The target is a PaaI family thioesterase from Corynebacterium massiliense.

Target sequence: MDTANHSATVNPAGKDTPPRSLTQLLQAAHQRDLNRDELAAVNAASTGLEALLGVRWTYLGPREARAEVELTGQLHQPFGATHGGTYAALAETVGSAASVAAAGRPMVGVNNSTDFLRPTSDGVLEARAVPCHLGRRTHLWEVTLTHDGRVVAVSRLRTMALDG

Starting minibinder, 80 residues: MNEELKDKWDDLTYEAYRAIFKDPDPKVLKKLLKDMEELAEEIKKNMGGDDPRAMRILYEETQKYKALLRAAIAEKEANS

Predicted structure:
Amino acid sequence: MDTANHSATVNPAGKDTPPRSLTQLLQAAHQRDLNRDELAAVNAASTGLEALLGVRWTYLGPREARAEVELTGQLHQPFGATHGGTYAALAETVGSAASVAAAGRPMVGVNNSTDFLRPTSDGVLEARAVPCHLGRRTHLWEVTLTHDGRVVAVSRLRTMALDG
Amino acid sequence: MNEELKDKWDDLTYEAYRAIFKDPDPKVLKKLLKDMEELAEEIKKNMGGDDPRAMRILYEETQKYKALLRAAIAEKEANS
């Protein structure tokens, strides 16, 4: 009876037949580290600057976030090295999502201080955000960017709660 | 002690952020600057205790707030 099995799988009872929203995924990340399927859903929800950068999330939970981008021509400065803004944008993306996941509520970035330590041009740029301070209303995150196993940039991101 | 300093830092930096962008009386900004200067000294005294990396990071961020408050005070006094 193919039809009975098909109807059960076609309409899973509340089991995310519609794609989960980024808000729902960040709420899950507030509760625990996301699993493989949840990370795939975050990656599929990519829009705006994250989509332009090609961000691929590899870890997201309440105390840590990781993502990576492939360094391609659209991410370069005019002479072929990775644009400094690419480092800052990836750090902002990863640290801000980590902050929202940690807080379980909206957080806004209020400072991004990124040191560019080594040039890159191709391959994979990885970012890892870990907390320096998780206050009730203010977060500090450190985002370390690596390429070929070497640190190439370090960012400190400060975020604040929207509603205090 | 260091957890108390982290709590003070959280409260004071949030208050300063709100004040800078709400166009307050310069007296409010000057009080926040003095409080921030006192907090920076307390953090500096505790860098040899527990969690010294965290204290150093908070100190560095506190210096950024001092600079922001000084700039906001100067702007309000020039535009009065």
């Amino acid at each position: 009876m193919d039809t009975a099995n098909h109807s059960a799988t076609v309409n899973p009872a509340g089991k995310d037949t519609p794609p989960r929203s980024l808000t729902q995924l960040l709420q899950a990340a507030h509760q625990r580290d996301l699993n493989r399927d949840e990370l795939a859903a975050v990656n599929a929800a990519s829009t705006g600057l994250e989509a332009l950068l090609g961000v691929r999330w590899t870890y997201l939970g309440p105390r840590e976030a990781r993502a990576e981008v492939e360094l391609t021509g659209q991410l370069h400065q005019p002479f072929g090295a990775t644009h400094g803004g690419t480092y800052a944008a990836l750090a902002e993306t990863v640290g801000s999502a980590a902050s929202v996941a940690a807080a379980g509520r909206p957080m806004v970035g209020v400072n991004n201080s990124t040191d560019f330590l080594r040039p890159t041009s191709d391959g994979v740029l990885e970012a890892r955000a870990v907390p320096c301070h998780l206050g009730r209303r203010t977060h500090l995150w450190e985002v370390t960017l690596t390429h070929d196993g070497r640190v190439v940039a370090v960012s400190r991101l400060r975020t604040m709660a929207l509603d205090g | 002690m260091n957890e108390e300093l982290k709590d003070k830092w959280d409260d004071l930096t949030y208050e300063a952020y709100r004040a800078i962008f709400k166009d307050p009386d310069p007296k409010v900004l000057k009080k926040l600057l003095k409080d921030m200067e006192e907090l920076a000294e307390e953090i500096k005294k505790n860098m040899g205790g527990d969690d010294p990396r965290a204290m150093r990071i908070l100190y560095e961020e506190t210096q950024k707030y001092k600079a922001l408050l000084r700039a906001a005070i100067a702007e309000k006094e020039a535009n009065s």

All structures here are computational predictions, and every effect comes from scoring the modelled interface, not from measurement.

Candidate 1, p.Glu60Asp + p.Lys64Arg in helix 3, is inferior by the score to the starting design, which remains the incumbent. Binder Glu60 forms a salt bridge with target Arg156, while binder Lys64 hydrogen-bonds to target Asn111 and lies near the like charge of target Arg158. The mutant cannot be placed reliably. A shorter acid or a bulkier cation could be responsible.

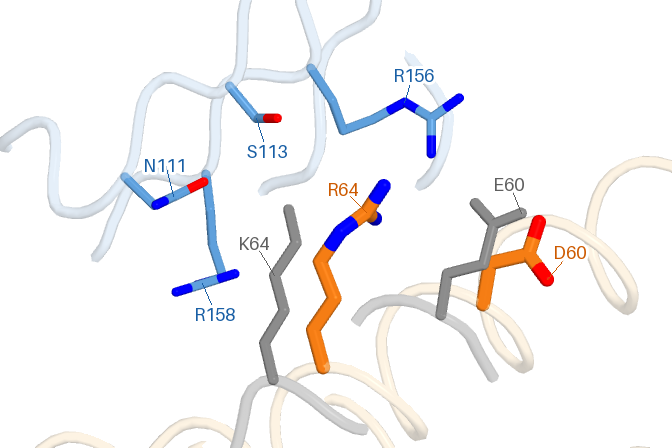
p.Glu60Asp + p.Lys64Arg, with old side chains gray, new ones orange, and target Asn111, Arg156 and Arg158 blue. In every panel, a dashed line is a polar contact in that particular model; the description keeps to bonds found in a majority of the models.

Candidate 2, p.Thr13Lys in helix 1, has a strongly negative predicted effect. The threonine only grazes target Thr138 and Met160, and with lysine no dependable complex emerges. There may be too little room for a long, charged side chain.

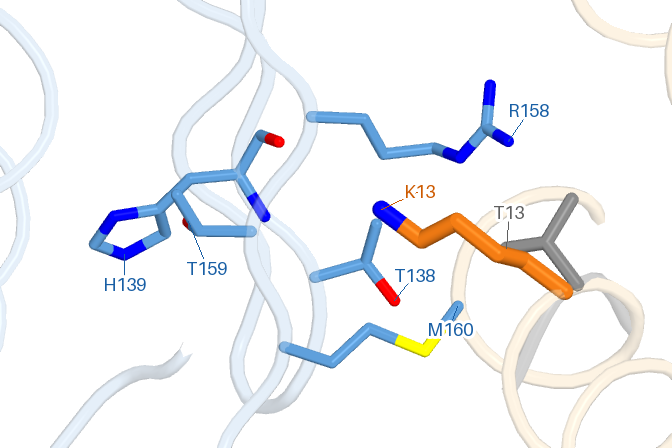
p.Thr13Lys overlaid on the incumbent's pose, with target Thr138, Arg158 and Met160.

Candidate 3, p.Lys6Asn in helix 1, scores about level with the incumbent and is not kept. Asparagine rests against target His133, which lysine only brushes, and binder Tyr65 gains packing with target Met160. The added contacts bring no evident benefit.

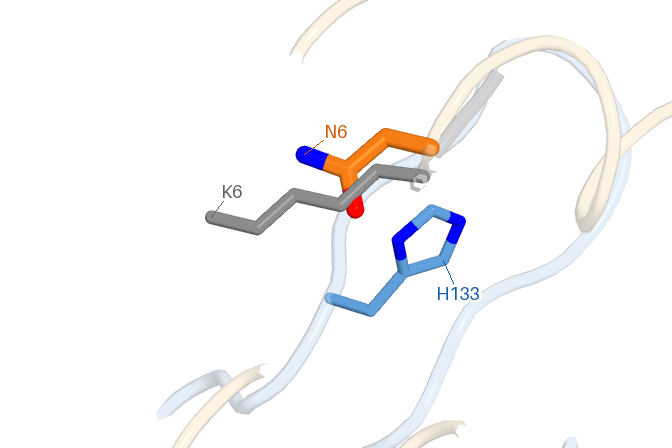
p.Lys6Asn beside target His133.

Candidate 4, p.Trp9Tyr + p.Pro24Ala, is far superior by the score and becomes the incumbent. In helix 1, binder Trp9 lies against target His133, Thr138 and Leu140, whereas tyrosine keeps only His133. Neighbouring binder Asp10 gains hydrogen bonds to target His133 and Thr138 and packs against the latter, although binder Ile57, Glu60 and Glu61 lose interactions with target Arg156. The smaller ring may let Asp10 settle closer. Binder position 24, in a loop, has no lasting target contact before or after, but its contribution cannot be separated out.

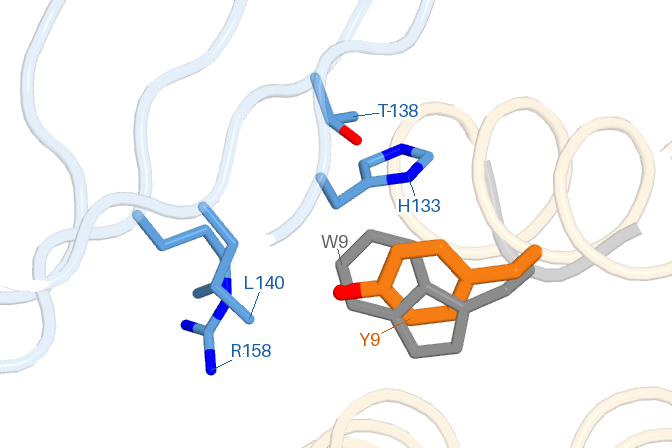
p.Trp9Tyr among target His133, Thr138, Leu140 and Arg158.

For candidate 5, p.Lys6Phe in helix 1, the predicted effect is strongly negative. The ring turns a glancing touch on target His133 into packing, while binder Asp10 loses its hydrogen bond to that histidine. Links gained from binder Glu60 to target Arg156 and from binder Tyr65 to target Arg158 do not compensate. Since asparagine packs here harmlessly in the starting design, the bulky ring may be disturbing Asp10.

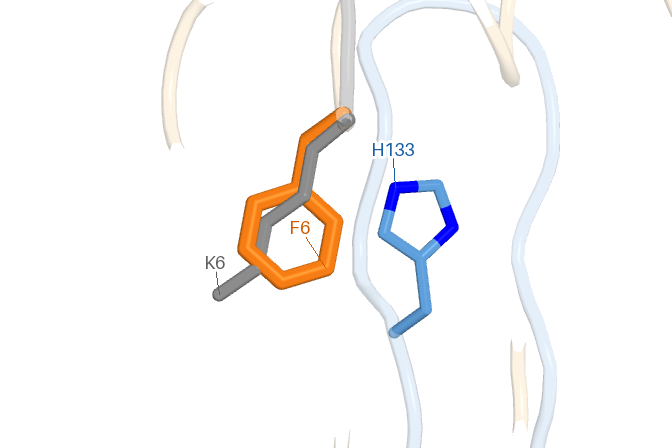
p.Lys6Phe beside target His133.

Candidate 6, p.Glu60His in helix 3, is inferior by the score. The incumbent's glutamate only just reaches target Arg156, and histidine makes no persistent target contact. Even a loose charge attraction may be useful, and a preference for a long acid would also fit candidate 1.

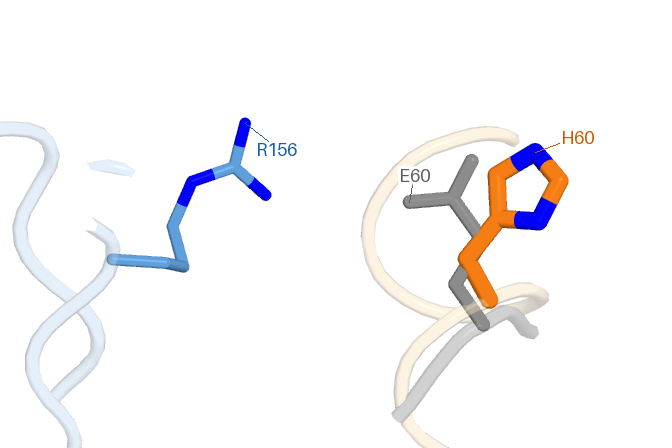
p.Glu60His with target Arg156.

Candidate 7, p.Tyr17Phe in helix 1, proves far inferior by the score. Tyrosine sits against target Val110 and Met160, while the mutant has no trustworthy placement. Only a hydroxyl is removed, and these nonpolar contacts do not explain its importance.

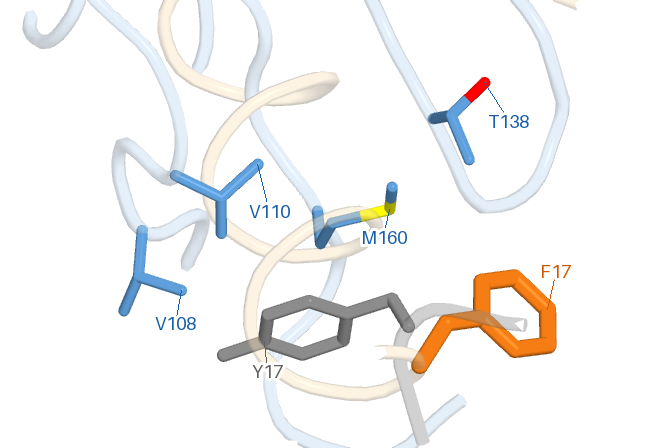
p.Tyr17Phe overlaid on the incumbent's pose, with target Val108, Val110 and Met160.

With candidate 8, p.Leu68Glu in helix 3, the predicted effect is positive, and the mutation is carried forward. Leucine has no stable partner on the target, but glutamate forms a salt bridge with target Arg158. Binder Tyr65 gains a hydrogen bond to that arginine, binder Lys64 no longer holds a like charge close to it, and binder Ile57 regains packing with target Arg156. An extra acid plausibly suits this basic patch of strand.

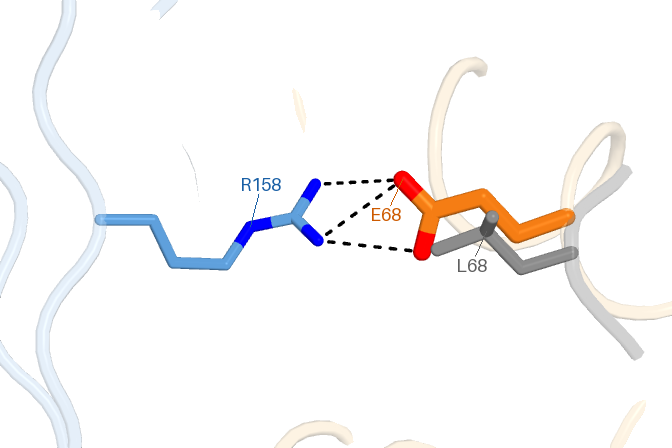
p.Leu68Glu with target Arg158.

Candidate 9, p.Leu58Asn in helix 3, is superior by the score and takes over as incumbent. Leucine leans on target His133; asparagine instead packs against target Cys132 and hydrogen-bonds to its backbone. The amide probably helps by satisfying an exposed polar group of the strand. Binder Ala54 also meets that cysteine, and hydrogen bonds appear from binder Lys6 to the target Leu134 backbone and from binder Thr13 to target Thr138. In exchange, binder Asp10 and Tyr14 lose packing with target Thr138 and Met160 respectively, and binder Asp11 loses its salt bridge to target Arg136.

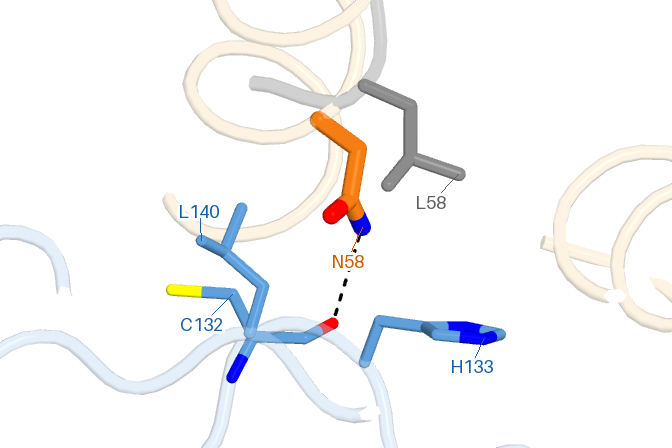
p.Leu58Asn among target Cys132, His133 and Leu140.

Candidate 10, p.Ala54Leu + p.Glu61Lys in helix 3, has a large negative predicted effect. In the incumbent, binder Ala54 touches target Cys132, while binder Glu61 lies on target Leu140 and pairs with target Arg158. The mutant's binding mode is uncertain. Crowding by leucine and repulsion between lysine and arginine are both plausible, and neither is isolated.

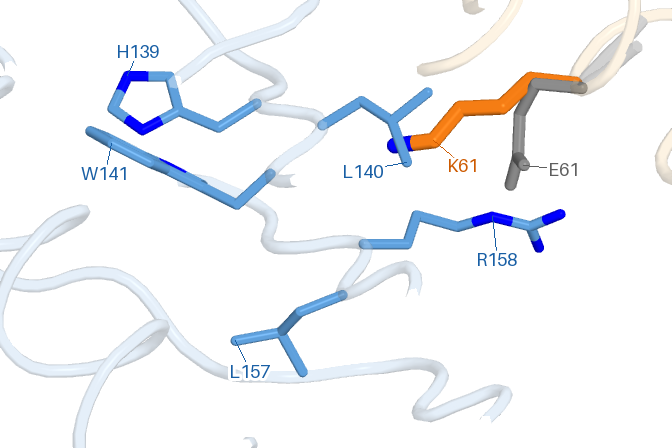
p.Glu61Lys overlaid on the incumbent's pose, with target Leu140 and Arg158.

Candidate 11, p.Asp10Arg in helix 1, is far inferior by the score. The aspartate hydrogen-bonds to target His133 and Thr138 and to the backbone of target Arg136, Arg137 and Thr138, nestling against target His133 and Gly135. Arginine yields no convincing complex, probably because a long cation cannot replace a compact hydrogen-bond acceptor in this loop.

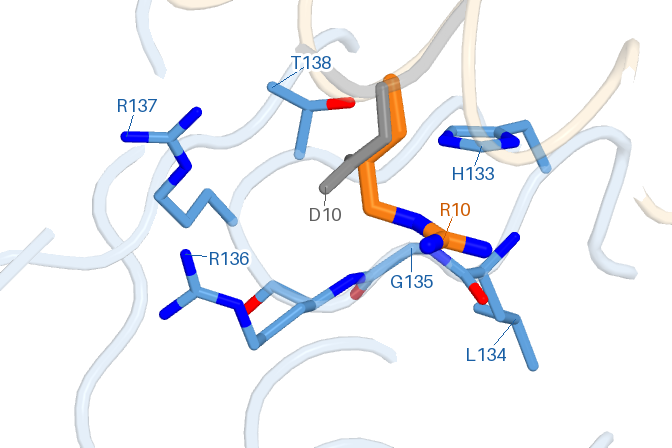
p.Asp10Arg overlaid on the incumbent's pose, with target His133 through Thr138.

For candidate 12, p.Asp10Asn, the predicted effect is again strongly negative. Asparagine nearly matches aspartate in shape, yet the binder finds no reliable position. This suggests that the target loop requires the carboxylate itself, with its charge and two accepting oxygens.

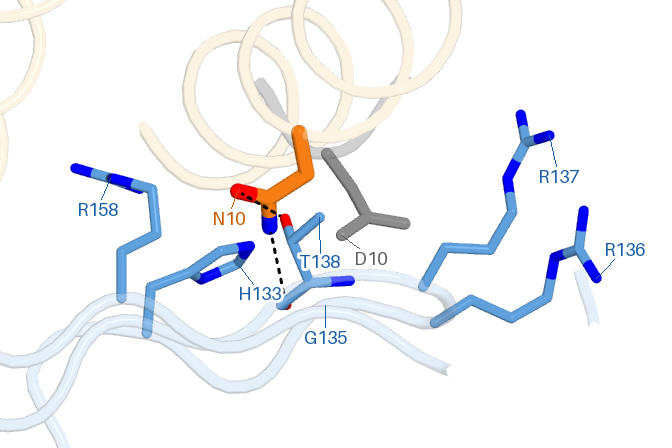
p.Asp10Asn with target His133 and Gly135 through Thr138.

Candidate 13, p.Tyr14Phe in helix 1, leaves the score essentially unchanged, and the incumbent stays. Either ring lies against target Arg137, Thr138 and Gly164, so this hydroxyl appears dispensable, unlike that of binder Tyr17.

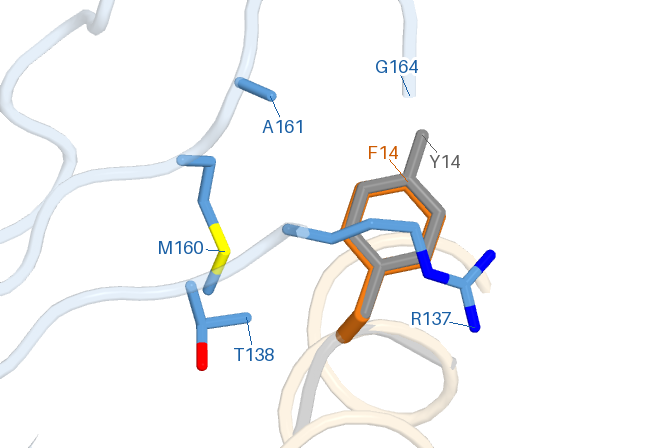
p.Tyr14Phe with target Arg137, Thr138 and Gly164.

Candidate 14, p.Asp11Leu + p.Glu61Lys in helices 1 and 3, comes out far inferior by the score. The mutations remove acids that pair with target Arg137 and Arg158 respectively, and the modelled complex becomes unreliable. The charge reversal shared with candidate 10 is suspect, but neither candidate tests it alone.

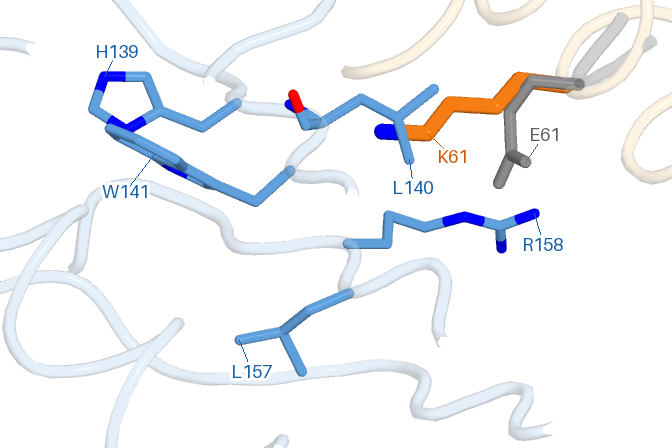
p.Glu61Lys superimposed on the incumbent's pose, near target Leu140 and Arg158.

The predicted effect of candidate 15, p.Asn58Asp + p.Glu61Asn in helix 3, is strongly negative. No credible pose results, so the explanation rests on the old contacts. Aspartate lacks the amide donor that binder Asn58 may offer the target Cys132 backbone, and asparagine cannot reproduce the salt bridge from binder Glu61 to target Arg158. Either loss could matter.

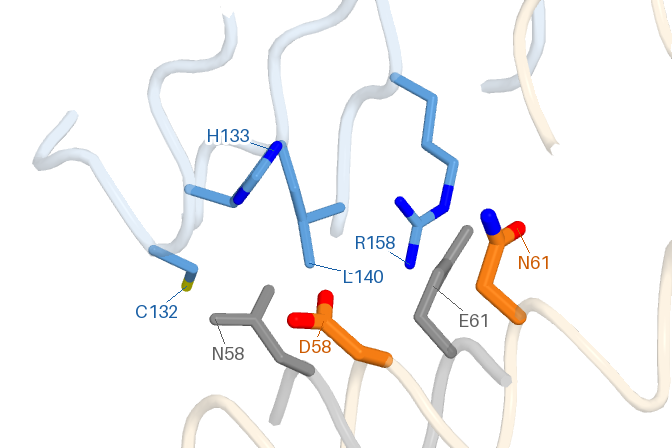
p.Asn58Asp + p.Glu61Asn with target Cys132, His133, Leu140 and Arg158.

Candidate 16, p.Tyr65Asp in helix 3, has a roughly neutral predicted effect and is not adopted. Tyrosine packs against and hydrogen-bonds to target Arg158. Aspartate forms a salt bridge there instead, and binder Tyr9 gains a hydrogen bond to the same arginine, but binder Glu68 loses its bridge. Binder Thr13 also trades its hydrogen bond to target Thr138 for packing. The gains and losses seem to cancel.

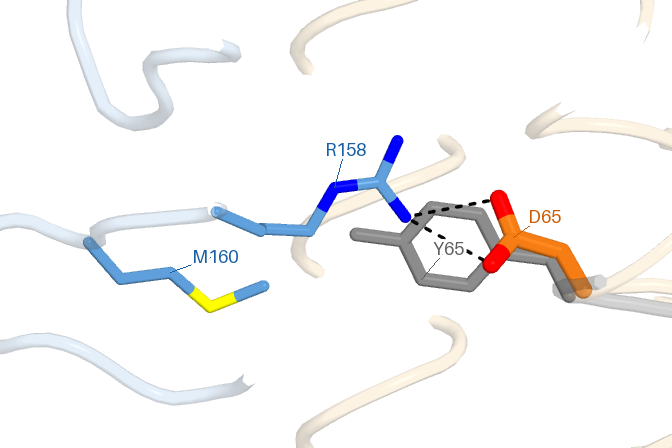
p.Tyr65Asp with target Arg158 and Met160.

Candidate 17, p.Arg53Asn + p.Glu68Ala in helix 3, is far inferior by the score. Binder Arg53 pairs with target Glu142, and binder Glu68 with target Arg158. The neutral replacements can form neither salt bridge, which may be why the binder cannot be docked with confidence, though each mutation's share is unknown.

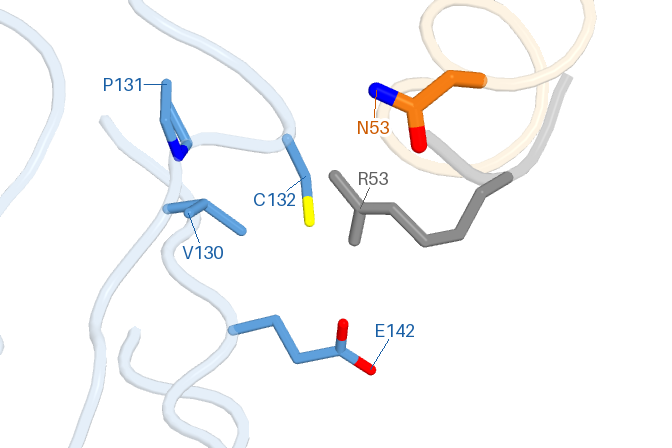
p.Arg53Asn overlaid on the incumbent's pose, with target Val130, Cys132 and Glu142.

The best design overall is candidate 9, which carries p.Trp9Tyr + p.Pro24Ala + p.Leu58Asn + p.Leu68Glu. It is far superior to the start by the score, and its interface is predicted with confidence.

Final sequence: MNEELKDKYDDLTYEAYRAIFKDADPKVLKKLLKDMEELAEEIKKNMGGDDPRAMRINYEETQKYKAELRAAIAEKEANS

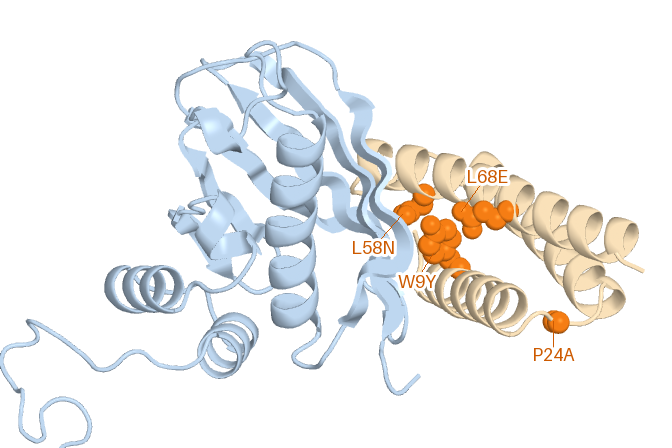
The final complex, with the target pale blue, the binder pale orange and side chains that differ from the start as orange spheres.

On helix 1 of the binder, the predictions favor Asp10, hydrogen-bonded into the target stretch from His133 to Thr138, where even asparagine is no substitute. Around it they favor binder Tyr9 (tested only together with Ala24), a small residue such as Thr13, either tyrosine or phenylalanine at 14, and Tyr17 with its hydroxyl intact against target Val110 and Met160. Binder Asp11 and Glu15 supply acids for target Arg137.

On helix 3, they favor binder Asn58 against the target Cys132 backbone, along with complementary charges: binder Glu60 for target Arg156, binder Glu61 and Glu68 for target Arg158, and binder Arg53 for target Glu142. The support for Arg53 and Glu61 comes only from contacts and paired mutations. Binder position 65 accepts tyrosine or aspartate. The predictions argue against phenylalanine at binder positions 6 and 17, long cations at 10 and 13, and removing or reversing the negative charges that face the target's arginines.